# Minibinder variants against a DUF4625 domain-containing protein

The target is a DUF4625 domain-containing protein from Sphingobacterium.

Target sequence: MKCFFYSLLFIVLFNTPQFVFAQEAEDPSVHVVNEVQFDLKSIKTGGDTLVVDLFAISYEKDPREFRLNVFGTNLTDSDGVEHLFTSVQVGRVIVNISERQNYLNYLLNQDVPVAIQLKLTPTTDAIKKAKQVKLVFAAFEEEGKFVEARLNLGK

Starting binder, the first reference: NDGPERIYDALEHQANMIKGFTRYIAEQEGHFRAAVAAGDTGRAEFLRNEIAELKLSLAELIRAYKADQ

The predicted pose of the binder on its target:
């Protein structure tokens, strides 16, 4: 009876969420712009393609249109040169840079994370060592205005 | 917010897009020349067609920009 009671207490202490919080606190690339939080999750190279994965999370109480500008969204390489992404994806919607539409529309619901994936082909050594990713999108309820989220990499 | 929010008006935004897209086309033209020099005719033809489509898109961006001035 007594040994079983101490073992049960020990198990409860190991299952606390504290381990989860420590891992998540190390992401310096969380940014909030125009009531949208951007969480950079990874930058990976697969073959000749650089892939940037992030989440967008709207704070707006009501669903808001997120209009990402494909031609304004870019990656700054280690030499300070800006490169457009060859494709952008928000949720299941994909736009390639050569398509007619210069933007991607997606509805963000309050507090619901939406995956964003940005691809750049081909890579170079400078691109693989990128300094910044910039997302440009329409300012919410401000016609004709645009905003940027600048995600600093490796700093 | 983690710093000053950068806001563009529509005209400045259009000018920035034209600049970025022009650079992207120049990069693709460089890749085309490299593919030709390497004898990679399949990649060269793909890039030639892509560049032609991108130039049509750039012309539309410039036309829209001029119309908004």
């Amino acid at each position: 009876m007594k040994c079983f009671f101490y073992s049960l207490l020990f198990i409860v202490l190991f299952n606390t969420p504290q381990f989860v919080f420590a891992q998540e606190a190390e992401d310096p690339s969380v940014h909030v712009v125009n009531e949208v939080q951007f969480d950079l999750k990874s930058i990976k190279t697969g073959g000749d393609t650089l892939v940037v994965d992030l989440f967008a999370i709207s704070y707006e109480k009501d669903p808001r249109e997120f209009r990402l500008n494909v031609f304004g969204t870019n990656l700054t390489d280690s030499d300070g040169v800006e490169h457009l992404f060859t494709s952008v994806q928000v949720g299941r919607v994909i736009v390639n840079i050569s398509e007619r539409q210069n933007y991607l529309n997606y509805l963000l619901n309050q507090d619901v994370p939406v995956a964003i994936q940005l691809k750049l082909t081909p890579t170079t050594d400078a691109i693989k060592k990128a300094k910044q990713v910039k997302l440009v999108f329409a300012a919410f309820e401000e016609e004709g205005k645009f905003v940027e989220a600048r995600l600093n990499l490796g700093k | 917010n983690d710093g000053p929010e950068r806001i563009y008006d529509a005209l400045e935004h259009q000018a920035n897009m034209i600049k970025g897209f022009t650079r992207y086309i120049a990069e693709q033209e460089g890749h085309f020349r490299a593919a030709v020099a390497a004898g990679d005719t399949g990649r060269a033809e793909f890039l030639r067609n892509e560049i032609a489509e991108l130039k049509l898109s750039l012309a539309e961006l410039i036309r829209a920009y001029k119309a908004d001035q």

All structures and binding effects here are computed, not measured.

## Design 1

What does Y8->V do in the binder's strand?

Result: Predicted affinity rises sharply, and this design becomes the reference. Valine keeps the backbone hydrogen bond to target F146 and still lies against F146 and E148. Tyrosine's hydrogen bond to target E148 disappears, but binder N16 supplies one. Binder P4 also pairs with the backbone of target R150, while binder E5 leaves target N34. Valine's preference for strand geometry may help the two chains align.

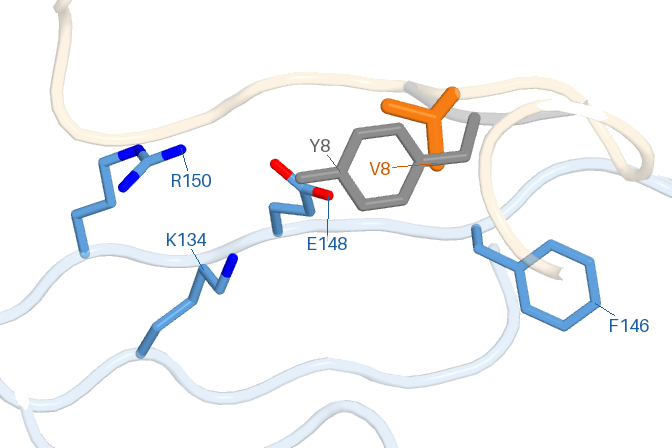
Y8->V, with the old side chain gray, the new one orange, and target residues including F146, E148 and R150 blue. These views use one predicted model apiece and draw its polar contacts as dashes; only those that persist from model to model count as bonds in the text.

## Design 2

How does E5->L, earlier in the strand, fare?

Result: It is predicted to be severely damaging and is dropped. Glutamate rests against target V33 and V147. Leucine might seem suited to those nonpolar neighbors, but the binder can no longer be placed reliably, so no new contacts explain the loss.

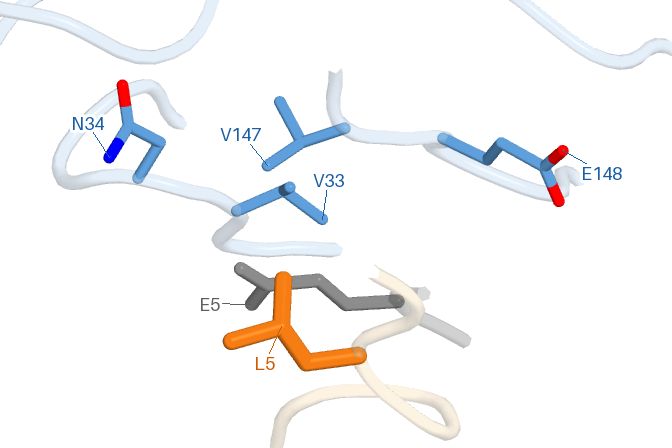
E5->L beside target V33, N34, V147 and E148.

## Design 3

What happens when E5->K is combined with S57->W in the second helix?

Result: The calculation strongly disfavors the pair, and the reference stays. Beforehand, binder E5 meets target V33 and V147, and binder S57 grazes target R100. Afterward, no dependable binding arrangement emerges. The reversed charge, the bulky tryptophan or both could be responsible.

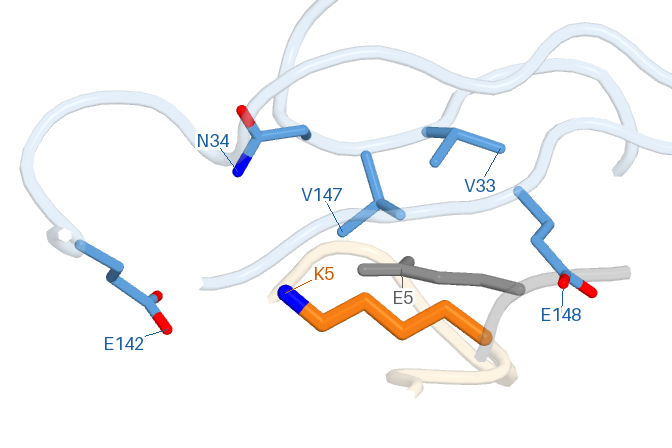
E5->K near target V33, N34, E142, V147 and E148.

## Design 4

What comes of A10->L in the first helix with E60->D in the second?

Result: The pair is predicted to stabilize the complex, and both enter the reference. Leucine retains the backbone hydrogen bond to target G144 but leans on target F146, a suitable nonpolar partner. Aspartate forms a salt bridge with target R100, where glutamate had no lasting contact. Binder L54 and S57 also settle against target I97 and F71, respectively. Neither replacement can be credited alone.

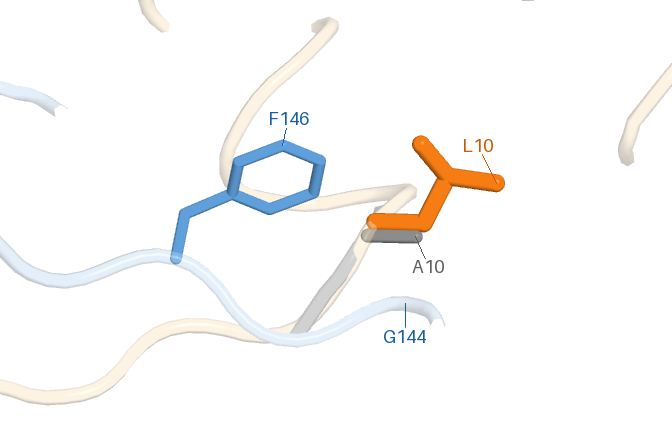
A10->L beside target G144 and F146.

## Design 5

How does the first helix respond to H13->Y?

Result: Predicted affinity falls steeply, so histidine stays. It hydrogen-bonds to target N69 and fits against N69 and F146. With tyrosine, the binder's placement becomes uncertain, perhaps because the larger ring cannot fit while preserving that bond.

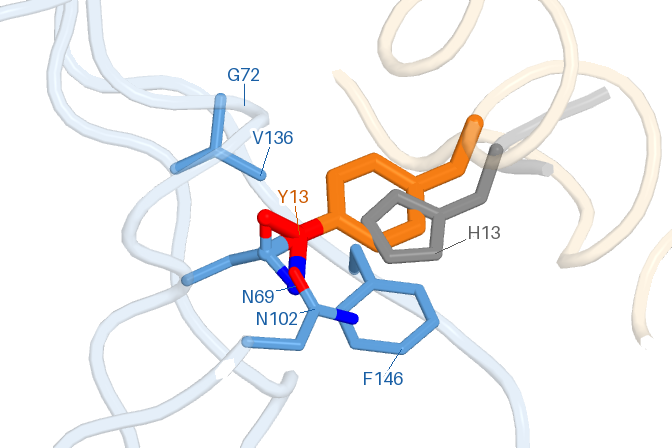
H13->Y among target N69, G72, N102, V136 and F146.

## Design 6

What is the effect of F21->L, midway along the first helix?

Result: This replacement is predicted to be advantageous and is carried forward. Phenylalanine touches target F71, L84 and I97, whereas leucine keeps F71 and L84. A smaller, flexible side chain may sit more comfortably on this hydrophobic patch, though the contacts alone do not explain the gain.

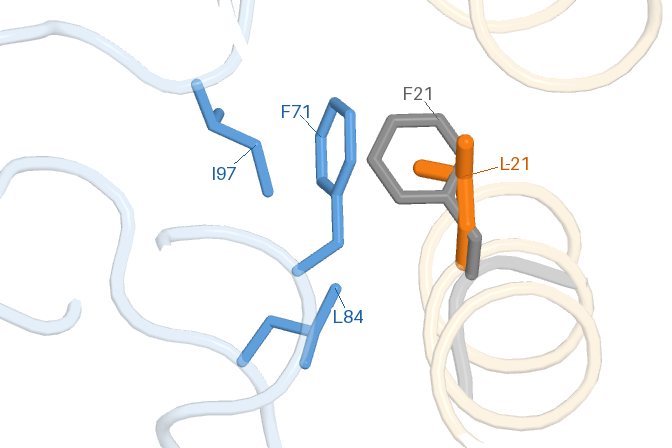
F21->L with target F71, L84 and I97.

## Design 7

Does D60->F, exchanging a charge for a ring, matter?

Result: Predicted affinity is essentially unchanged, and the reference keeps aspartate. Phenylalanine gives up the salt bridge to target R100 and only brushes target N102. Binder E53 pairs with that arginine instead, which may compensate.

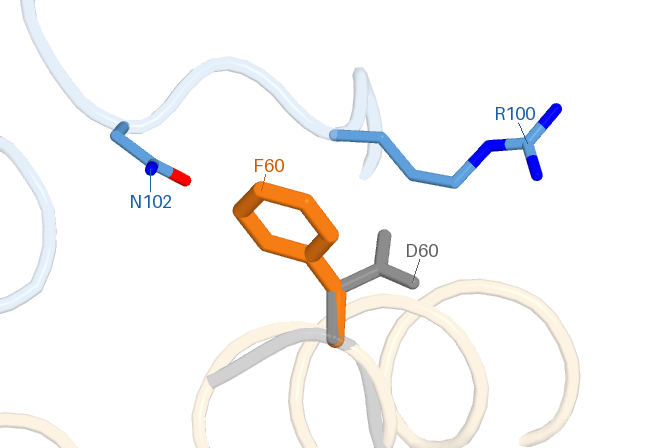
D60->F near target R100 and N102.

## Design 8

What does I7->Y do in the strand?

Result: It is predicted to be tolerated, without a gain, and is not kept. Isoleucine lies against target K145 and V147. Tyrosine contacts target A139 and V147 and hydrogen-bonds to N34, while binder E5 loses its contact with target V147. These exchanges appear to cancel.

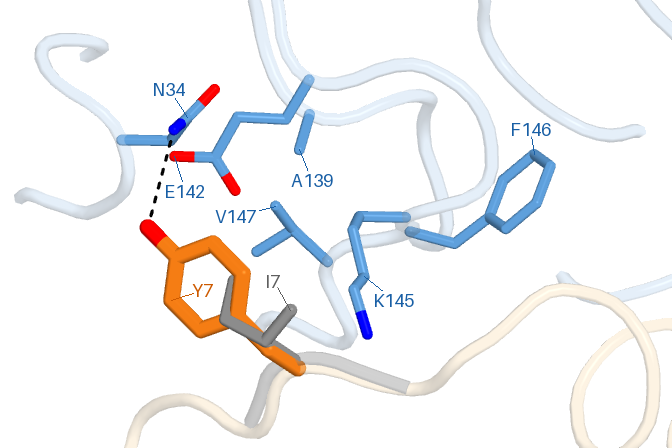
I7->Y with nearby target residues including N34, A139, K145 and V147.

## Design 9

How does L54->F in the second helix compare?

Result: The calculation has no clear preference, so leucine remains. The ring extends contact from target I97 to S98 and R100. However, binder L21, L56 and S57 lose their respective contacts with target L84, R100 and F71, possibly offsetting the wider reach.

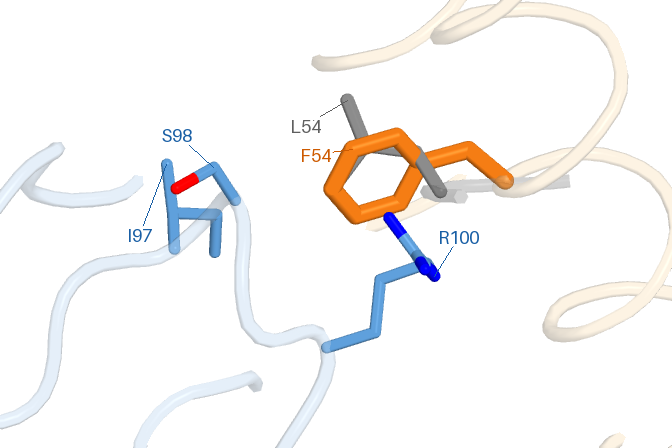
L54->F beside target I97, S98 and R100.

## Design 10

What follows from lengthening a strand side chain with V8->L?

Result: Predicted affinity holds about level, and valine is retained. Leucine preserves the backbone bond to target F146 and the contact with E148, but no longer nestles against F146. Binder N16 also loses its hydrogen bond to target E148. Backbone pairing may matter more here than those details.

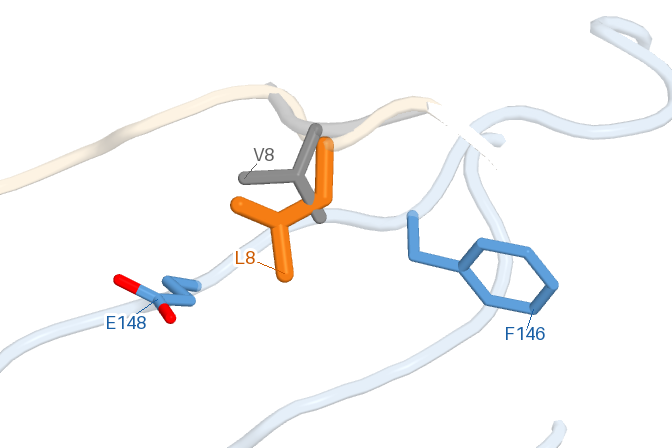
V8->L beside target F146 and E148.

## Design 11

What do E5->D in the strand and M17->L in the first helix do together?

Result: The pair is predicted to be neutral, and neither is adopted. Aspartate keeps target V33, leaves V147, and hydrogen-bonds to target H31 and the R150 backbone. Leucine adds target N69 to the F71 contact that methionine makes. Elsewhere, binder I7 separates from target V147 and binder L21 from target L84, so gains and losses may balance.

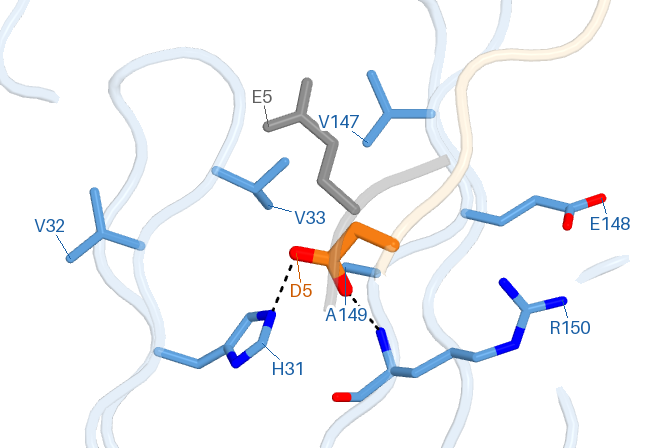
E5->D with surrounding target residues including H31, V33, V147 and R150.

## Design 12

How does H13->N in the first helix fare with E53->K in the second?

Result: The calculation favors this design, which becomes the reference. Asparagine keeps the hydrogen bond to target N69 and the contact with F146, and its amide also bonds to target Y103. Lysine lies against target S98, which glutamate only skims, and binder E50 and L54 engage that serine too. Either site could account for the gain.

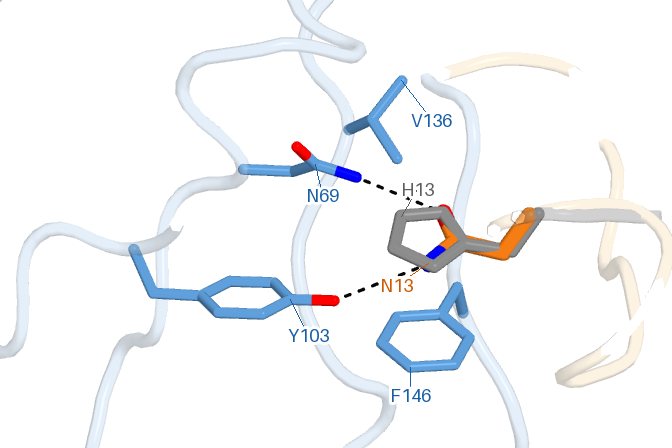
H13->N among target N69, Y103, V136 and F146.

## Design 13

Does A15->F in the first helix make a difference?

Result: Predicted affinity hardly moves, and alanine stays. Neither side chain has a persistent contact with the target, which probably explains why the added bulk has little effect.

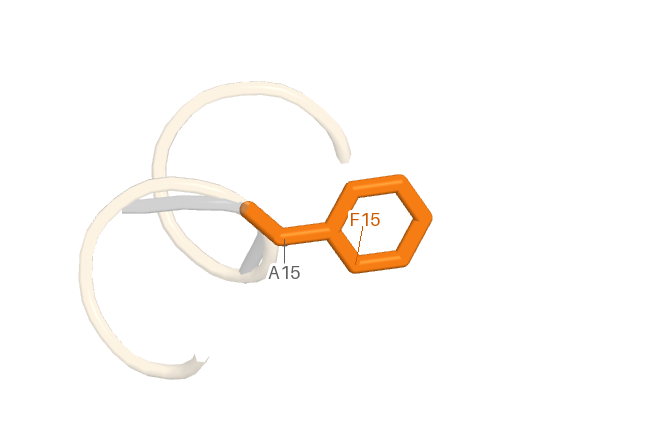
A15->F, with no target residue close enough to be drawn.

## Design 14

What does E5->K do on its own?

Result: Lysine is predicted to be tolerated, with no advantage, and the reference stands. It keeps target V33 but loses V147, and the backbone bond between binder P4 and target R150 disappears. This tolerance casts suspicion on S57->W in design 3, although the reference has changed since then.

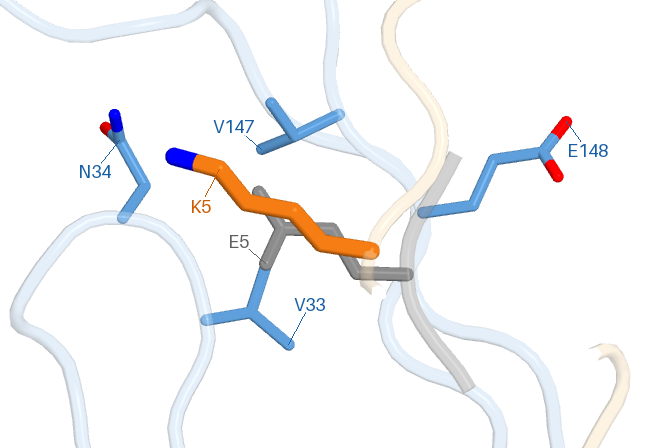
E5->K near target V33, N34, V147 and E148.

## Design 15

What happens with D9->K in the strand and L61->Y in the second helix?

Result: Together they are predicted to destabilize the complex greatly, and both are discarded. Position 9 has only glancing contact either way. Tyrosine keeps leucine's contact with target F71 and reaches N102, but the binder shifts. Its P4, E5 and I7 lose their respective links to target R150, V33 and V147. Either the charge reversal or the larger ring might pull the strand out of position.

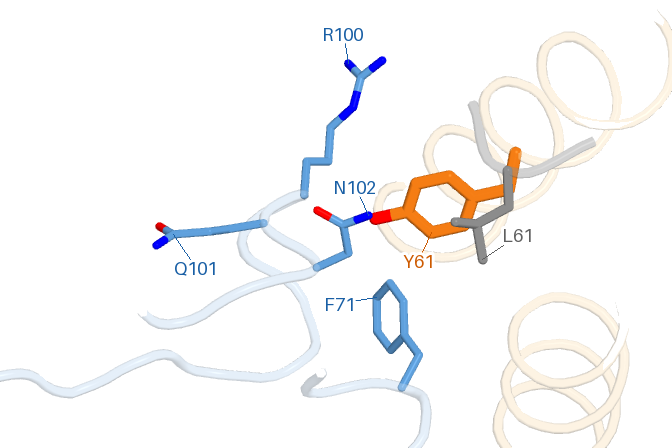
L61->Y beside target F71, R100, Q101 and N102.

## Design 16

What does removing a hydroxyl with Y24->F do in the first helix?

Result: Predicted binding is much the same, so tyrosine remains. Both rings rest on target L84 and I97, and phenylalanine also meets T86. The hydroxyl therefore seems dispensable.

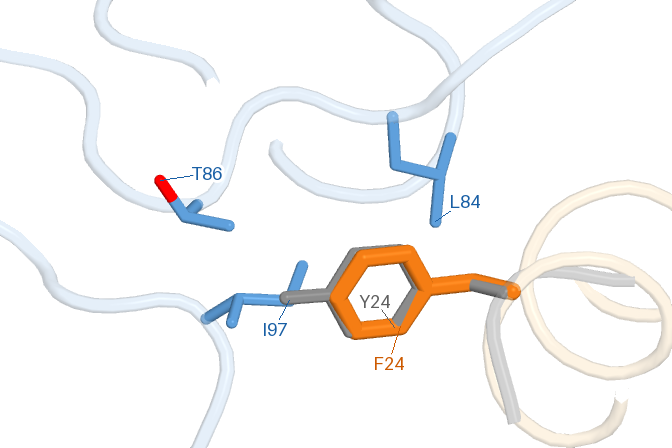
Y24->F with target L84, T86 and I97.

## What does this target want from a binder?

Design 12 ranks best overall, with predicted affinity far above the start. It carries Y8->V, A10->L, H13->N, F21->L, E53->K and E60->D.

Final sequence: NDGPERIVDLLENQANMIKGLTRYIAEQEGHFRAAVAAGDTGRAEFLRNEIAKLKLSLADLIRAYKADQ

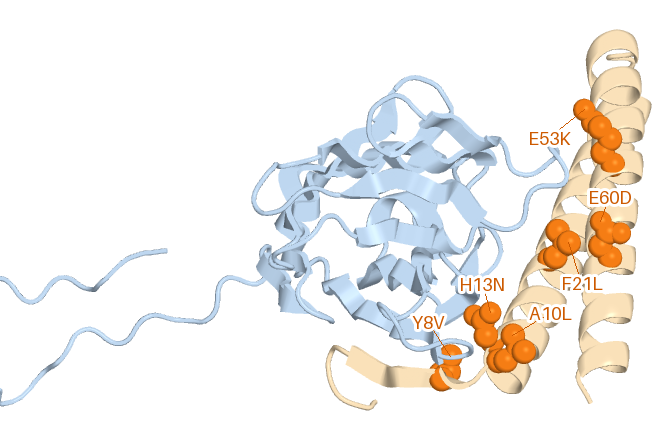
The final complex, with the target pale blue, the binder pale orange and side chains that differ from the start as orange spheres.

The predictions favor backbone pairing of binder positions 4, 6, 8 and 10 with target R150, E148, F146 and G144, accompanied by a salt bridge from binder R6 to target E148. At position 8, valine is much preferred to tyrosine, and leucine does about as well as valine.

Along the helices, they favor nonpolar side chains at binder positions 17, 21, 24, 54 and 61, covering target F71, L84 and I97, with leucine preferred to phenylalanine at 21. Binder L10 against target F146, a compact polar N13 bonding to target N69 and Y103, and binder K53 and D60 at the target's S98 and R100 loop all belong to favored pairs, so their individual benefits are uncertain.

The predictions argue against leucine at binder position 5, tyrosine at 13, and the combinations E5->K with S57->W and D9->K with L61->Y. Added aromatic rings at 7, 15, 54 or 60 bring no predicted gain.